# Designing a nanobody against a zinc-ribbon 15 protein

The target is a zinc-ribbon 15 domain-containing protein from Rhizobiaceae, or possibly one domain of it.

Target sequence: MKHRRSIDLVASHEEVATDRETLATLPQWYVLHARCPACQHETRIDRRMLAYRYGKDISLARIGPRLKCIGCGNRTGNQLLLGRLPRD

Starting nanobody, numbered sequentially along the chain: QVQLQESGGGLVQAGGSLRLSCTTSGFISSIAVLSWFRQAPGEEREFVGAIYLEDNKAYYADSVKGRFTISRDNAKNTFYLQMNSLKTEDTAVYYCAANLGAFVFDDDYDYWGQGTQVTVSS

The two are predicted to dock like this:
């Protein structure tokens, strides 16, 4: 029986060199998530939409500081997370 | 390809109540968050509150907590801002905005309505 599985998320800086990795260079099998440390809300970020609106050359290290959690308004310490899409 | 249209604005006395509506159309299943903003003359646009579509959990700016409530009518694809105990400081153009994710980058929401005027007289 197949079950729906959550994607394991890791802090982006533990997985890639975020000061050099960009939306353009990040391998396609990664998905981006953000997590708010204040309200604990966690959602996927659409990396294609980010690249379209803000350019592919933005480094991952520069994404987190520019995020705001809509629910609580938190602008600091928001975590950028990476998940790896399943492969068979 | 989401359209948003606000309605329900008008003139109301301080202490009164008003309900705004935000009717959504298009690819609305892709929206993660619906937010309300307001802008008074000569001021920057101010966050009022937001509702997450996944769980209907709502969040509010401190200036409106306890007075304003966001709700949703799934059958009509409409979101409401119920405004109670209105103050003259609540006078503004109110906007709804929608976003595909729960985080915004540089305060750049994906979709905006045209706005509806709320005027609170003393």
């Amino acid at each position: 029986m197949k079950h729906r599985r959550s994607i394991d998320l890791v802090a982006s800086h533990e997985e890639v060199a975020t000061d050099r990795e960009t939306l353009a260079t990040l391998p396609q099998w990664y998905v981006l998530h953000a997590r708010c440390p204040a309200c604990q809300h966690e959602t996927r970020i659409d990396r294609r939409m980010l690249a379209y609106r803000y350019g592919k050359d933005i480094s991952l290290a520069r994404i987190g500081p520019r995020l705001k959690c809509i629910g609580c308004g938190n602008r600091t310490g928001n975590q950028l997370l990476l998940g790896r899409l399943p492969r068979d | 390809q989401v359209q948003l249209q606000e309605s329900g604005g008008g003139l109301v006395q301080a202490g009164g109540s008003l309900r705004l509506s935000c009717t959504t159309s298009g690819f609305i299943s892709s929206i993660a968050v619906l937010s309300w903003f307001r802008q008074a003359p000569g001021e920057e646009r101010e966050f009022v509150g937001a509702i997450y579509l996944e769980d209907n959990k709502a969040y509010y700016a401190d200036s409106v907590k306890g007075r304003f409530t966001i709700s949703r009518d799934n059958a009509k694809n409409t979101f409401y801002l119920q405004m109670n105990s209105l103050k003259t400081e609540d006078t503004a153009v109110y906007y709804c905005a929608a976003n595909l994710g729960a985080f915004v980058f540089d305060d750049d929401y994906d979709y905006w309505g045209q706005g509806t005027q709320v005027t609170v007289s003393s």

All structures and binding effects described here are predicted by computation, and none has been measured.

## CDR2 and CDR3

Variant 1. The starting nanobody has no reliably modelled position on the target, so its Tyr52 (CDR2) and Gly101 (CDR3) have no assignable contacts. What does Y52F/G101I do?

Prediction: The pair is expected to strengthen binding, and this variant becomes the current lead. Phe52 rests against target His41, Ile70 and Gly71, while Ile101 meets target Ile45 and Met49. Both mutations add hydrophobic character, which may help the loops settle, but their contributions cannot be separated.

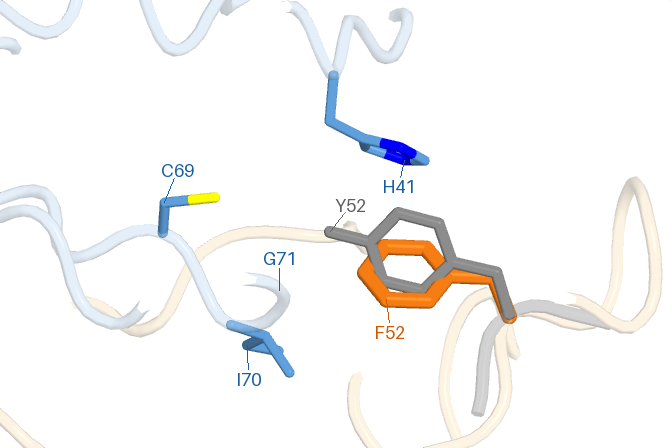
Y52F beside target His41, Cys69, Ile70 and Gly71, with the old side chain gray, the new one orange and target residues blue. Dashes in these pictures mark polar contacts in a single prediction; the discussion ignores those that don't recur across predictions.

## CDR3 around position 103

Variant 2. Binder Phe103 nestles among target Ala34, Arg35, Cys36, Thr43, Leu67, Lys68, Cys69 and Asn78. Leu100 grazes target Met49, and Asp108 makes a salt bridge and a backbone hydrogen bond with target Arg53. How does L100I/F103G/D108E fare?

Prediction: It is predicted to weaken binding greatly, leaving no dependable docking arrangement. Glycine cannot fill the space the ring occupied, a likely cause, though the other mutations may contribute.

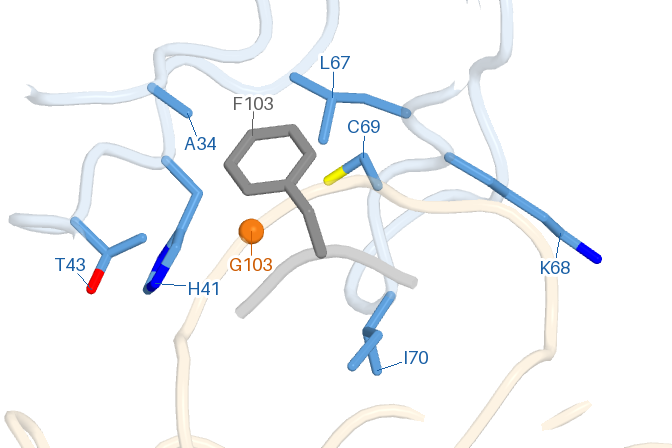
F103G overlaid on the earlier design's pose, near target Ala34, Thr43, Leu67 and Cys69.

Variant 3. F103L/D107Y/D108E puts leucine at the same site and also replaces binder Asp107, which forms a salt bridge with target Arg75. What follows?

Prediction: The computed complex is strongly destabilized, with no trustworthy pose. Leucine is hydrophobic but may be a poor substitute for a flat ring, and tyrosine lacks the charge to pair with Arg75.

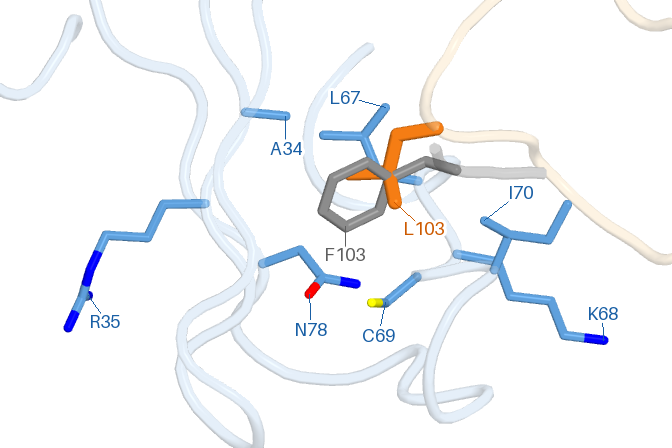
F103L among target Ala34, Arg35, Leu67, Cys69 and Asn78.

Variant 4. What about F103E/D108E, which replaces the binder's ring beside target Lys68 with an acid and lengthens the side chain paired with target Arg53?

Prediction: Modelled binding is much weaker, and the nanobody cannot be placed reliably. Burying a carboxylate probably costs more than nearby basic residues repay. However, D108E accompanies all three Phe103 replacements so far and could share the blame.

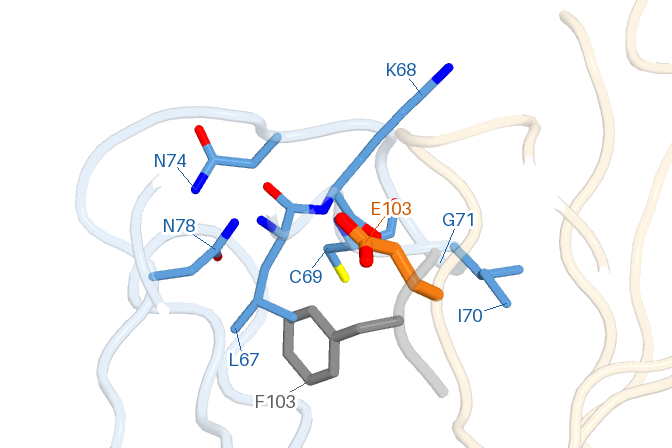
F103E overlaid on the earlier design's pose, near target Leu67, Lys68, Cys69 and Asn78.

Variant 5. Binder Val104 touches target Lys68 and Ile70, bonding backbone to backbone with Lys68, and Asp110 forms a salt bridge with target Arg53. What happens when both change alongside Phe103, in F103I/V104W/D110I?

Prediction: This set is predicted to weaken binding, and no clear pose emerges. Asp108 is intact here, which adds to the case for Phe103, although tryptophan's bulk or the missing Asp110 charge could also be responsible.

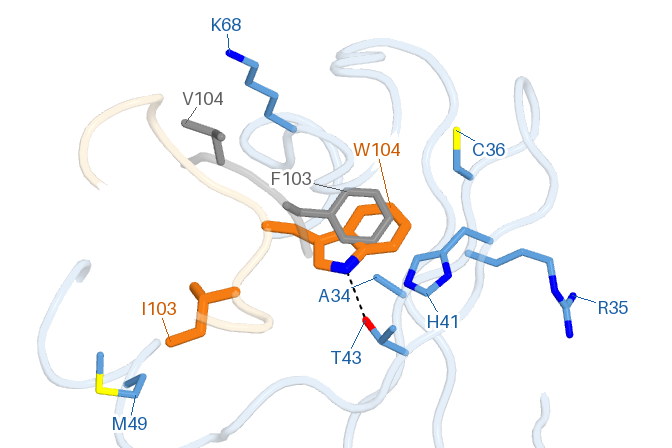
V104W and F103I near target Ala34, Cys36, Thr43 and Lys68.

## Around target Ile70 and Thr43

Variant 6. Binder Ala102 lies against target Thr43 and shares a backbone hydrogen bond with target Ile70, which binder Tyr109 also touches. What is the effect of A102T/Y109N?

Prediction: The mutations are predicted to destabilize the complex, leaving its geometry uncertain. Threonine's branch next to the main chain may disturb the backbone pairing, and asparagine offers Ile70 less surface than tyrosine does.

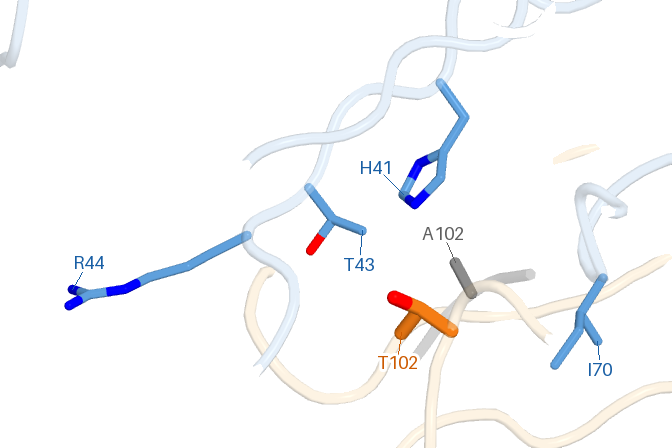
A102T with target His41, Thr43, Arg44 and Ile70.

Variant 7. Binder Ala50 in CDR2 only brushes target Ile70, while Ile101 contacts target Ile45 and Met49. How does A50W/I101V compare with the current lead?

Prediction: Expected binding drops sharply, and no convincing pose remains. Tryptophan may be too large for position 50, while valine trims a hydrophobic contact.

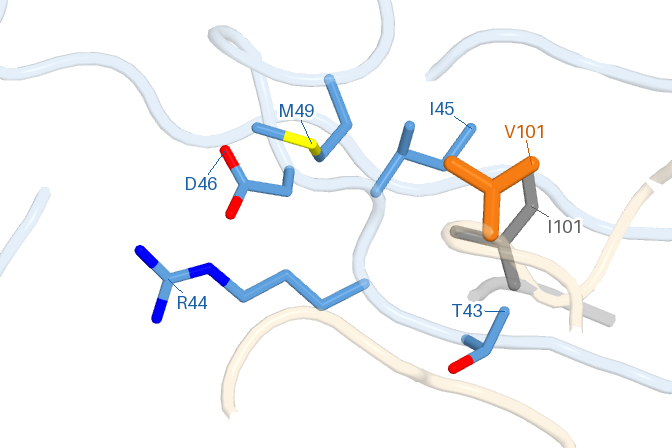
I101V near target Thr43, Ile45 and Met49.

Variant 8. Binder Asp55 in CDR2 has no consistent contact, Ala102 sits by target Thr43 and Ile70, and Val104 by target Lys68 and Ile70. What does D55N/A102E/V104S do?

Prediction: It is predicted to strengthen binding and becomes the current lead. Glu102 hydrogen-bonds to target His41 and Thr43, Ser104 to target Tyr54, and both keep their backbone bonds. Asn55 just reaches His41.

Elsewhere, binder Ile101 gains contact with target Arg53, and Phe105 with target Tyr54 and Ile63. Binder Tyr59 leaves target Gly71, while Asp106 and Asp108 lose salt bridges to target Arg66 and Arg53. The new hydrogen bonds plausibly outweigh these losses, though no single mutation can be credited.

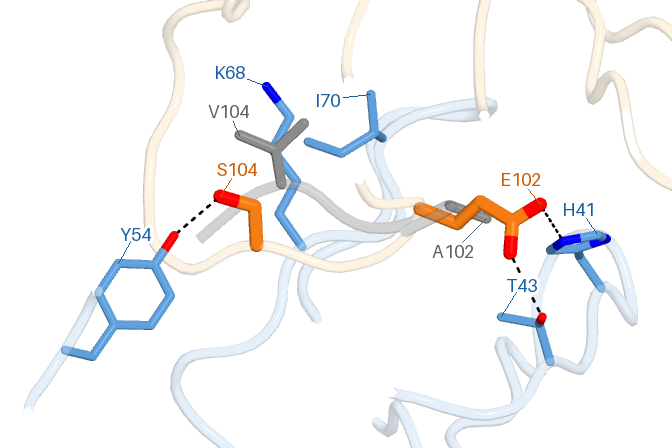
A102E and V104S with target His41, Thr43, Tyr54, Lys68 and Ile70.

## The target's Thr43 strand and helices

Variant 9. Binder Glu54 in CDR2 hydrogen-bonds to target Thr43, and Asp110 pairs with target Arg53. What happens with E54R/D110S?

Prediction: The modelled complex is less stable. Arg54 only skims target Thr43 and Arg44, and Ser110 makes no lasting contact. Binder Ile101, Phe103 and Ser104 also lose their respective links to target Arg53, Asn78 and Tyr54. Removing two acids probably suits this arginine-rich surface poorly.

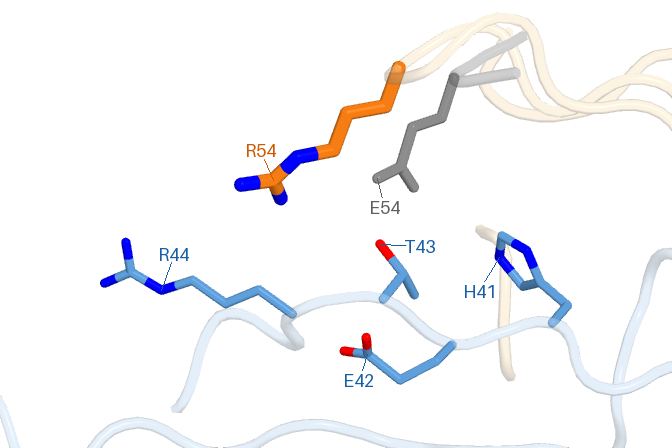
E54R beside target His41, Glu42, Thr43 and Arg44.

Variant 10. Binder Lys57 in CDR2 lightly touches target Cys39. Phe105 in CDR3 lies against target Tyr54, Ile58, Ile63, Arg66 and Leu67, its backbone bonding to target Tyr54 and Arg75. How does K57R/F105L fare?

Prediction: The pair is predicted to stabilize the complex and is carried forward. Arg57 hydrogen-bonds to the backbone of Cys39. Leu105 gives up Ile58 and Arg75 but keeps the other contacts. Arginine's reach may supply the gain, or leucine may fit the helical patch more comfortably.

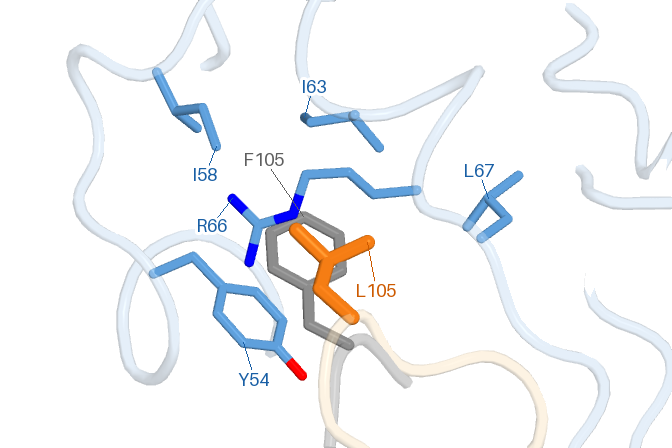
F105L among target Tyr54, Ile58, Ile63, Arg66 and Leu67.

Variant 11. E54D/D110Q shortens the binder acid that bonds to target Thr43 and neutralizes the one paired with target Arg53. What results?

Prediction: Binding is expected to weaken. Asp54 makes only glancing contact with target His41, Glu42 and Thr43. Gln110 holds Arg53 through a hydrogen bond instead of a salt bridge, and binder Ile101 again loses that arginine. Together with variant 9, this suggests a need for length at 54, charge at 110, or both.

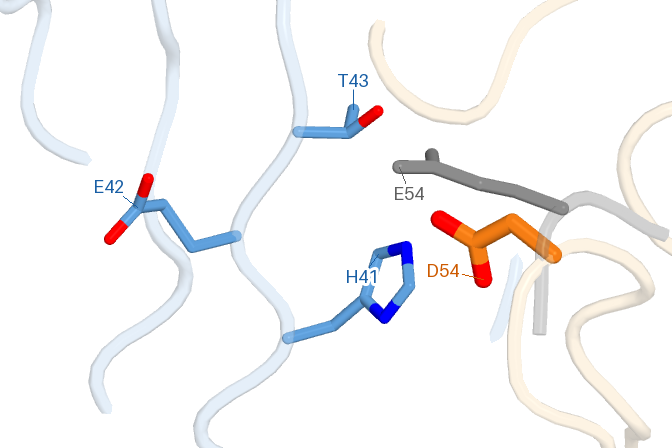
E54D beside target His41, Glu42 and Thr43.

## The target's cysteine-bearing loops

Variant 12. Binder Tyr59 in CDR2 covers target Cys39 and Cys72, and Asn99 in CDR3 touches target Ile70. What does Y59Q/N99F do?

Prediction: It is predicted to destabilize the complex severely, with no reliable placement. Glutamine may cover the cysteines less well than a ring, and phenylalanine may crowd Ile70.

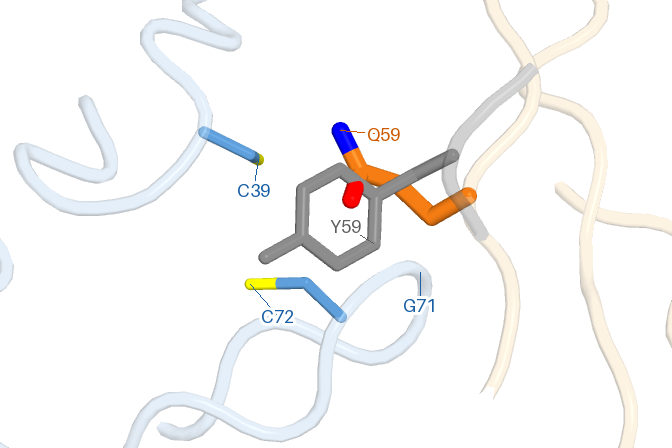
Y59Q with target Cys39, Gly71 and Cys72.

Variant 13. In the current lead, Ala50 rests on target Gly71 and Asn99 on target Ile70. What is the effect of A50T/N99S?

Prediction: Computed binding strengthens, making this the current lead. Thr50 adds a hydrogen bond to the Gly71 backbone, while Ser99 only grazes Ile70. Binder Glu102 gains a hydrogen bond to target His41, although Val33 eases off Ile70 and Ser104 loses its bond to target Tyr54. Small polar side chains may fit beside this loop where the rings of variants 7 and 12 could not.

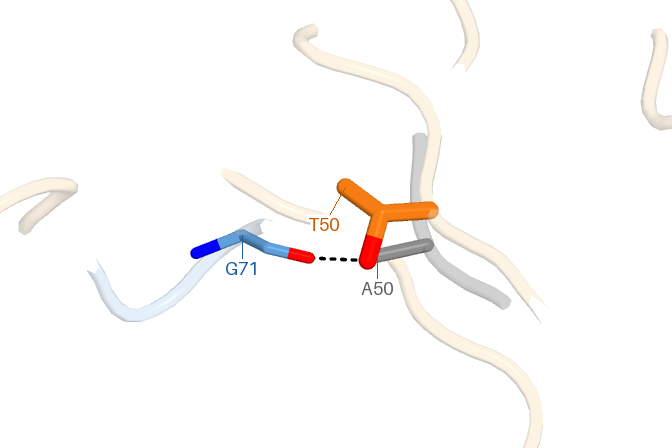
A50T next to target Gly71.

Variant 14. Binder Thr50 hydrogen-bonds to target Gly71, and Asp106 to target Tyr54. What follows from T50A/D106G?

Prediction: Binding is predicted to be essentially unchanged, and the current lead stays. Ala50 still touches Gly71 without the hydrogen bond, and Gly106 brushes target Arg66, Lys68 and Arg75. Binder Asp107 trades its Arg75 salt bridge for a bond to Tyr54, while Val33 and Phe52 gain packing against target Ile70 and Cys69. These adjustments may compensate, so neither original bond appears essential.

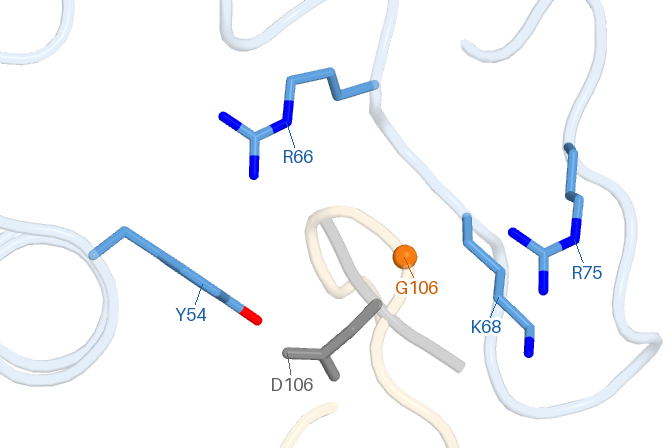
D106G near target Tyr54, Arg66, Lys68 and Arg75.

## CDR1 and CDR3 near target Ile70 and Tyr54

Variant 15. Binder Val33 in CDR1 sits at the edge of target Ile70 and Gly71. Glu102 hydrogen-bonds to target His41 and Thr43 and pairs with the Ile70 backbone. How does V33H/E102T fare?

Prediction: A large loss of binding is predicted, with no well-defined pose. Threonine probably cannot reproduce glutamate's bonds, and histidine may crowd the target loop. Both variants containing Thr102 fare poorly, but each carries a second mutation.

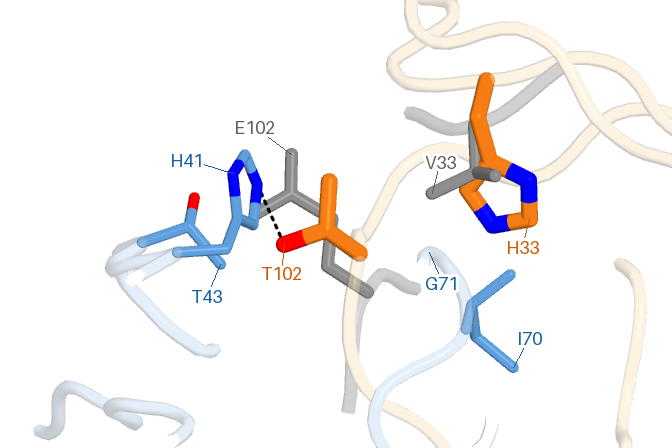
E102T and V33H with target His41, Thr43, Ile70 and Gly71.

Variant 16. Binder Leu105 contacts target Tyr54, Ile63, Arg66 and Leu67, while Tyr109 leans on target Ile70 and bonds to its backbone. What does L105R/Y109R do?

Prediction: It is predicted to destabilize the complex greatly. Arg109 preserves both interactions with Ile70. Arg105 still touches Tyr54, but its backbone bond moves from there to target Lys68, and it abandons Ile63, Arg66 and Leu67. Binder Ile101 loses target Arg53, and Asp106 its bond to Tyr54. Positive charge at the hydrophobic, arginine-flanked patch around position 105 seems the likelier problem, though it is not isolated.

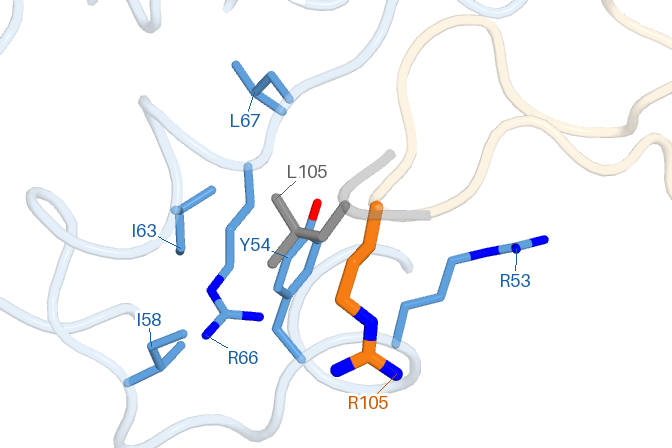
L105R among target Arg53, Tyr54, Ile63, Arg66 and Leu67.

## The whole interface

Variant 13 is the best design, carrying A50T/Y52F/D55N/K57R/N99S/G101I/A102E/V104S/F105L. It is predicted to bind far more strongly than the starting nanobody, with moderate confidence in the modelled interface.

Final sequence: QVQLQESGGGLVQAGGSLRLSCTTSGFISSIAVLSWFRQAPGEEREFVGTIFLENNRAYYADSVKGRFTISRDNAKNTFYLQMNSLKTEDTAVYYCAASLIEFSLDDDYDYWGQGTQVTVSS

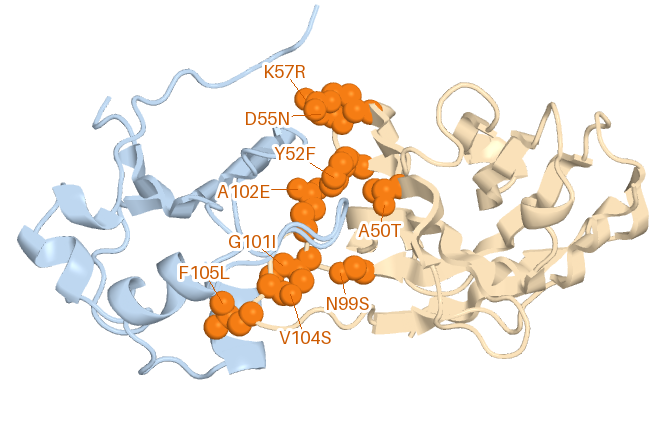
The final complex, with the target pale blue, the binder pale orange and side chains that differ from the start as orange spheres.

The predictions favor a CDR3 with phenylalanine at 103, against the target's strands and Cys69 loop, and hydrophobic side chains at 101 and 105, facing its helices. The backbones of binder Glu102 and Ser104 pair with target Ile70 and Lys68, while Tyr109 covers Ile70. Long acids at binder positions 54 and 102 reach target Thr43, Asp107 pairs with target Lys68 and Arg75, and Asp110 with target Arg53. In CDR2, the favored design has rings at 52 and 59 and arginine at 57, all meeting target Cys39.

Because mutations always come in groups, these preferences are inferences. The predictions argue for small residues rather than bulky rings at binder positions 50 and 99, and against replacing Phe103, placing threonine at 102, removing the charge at 110, or introducing arginine at 54 or 105.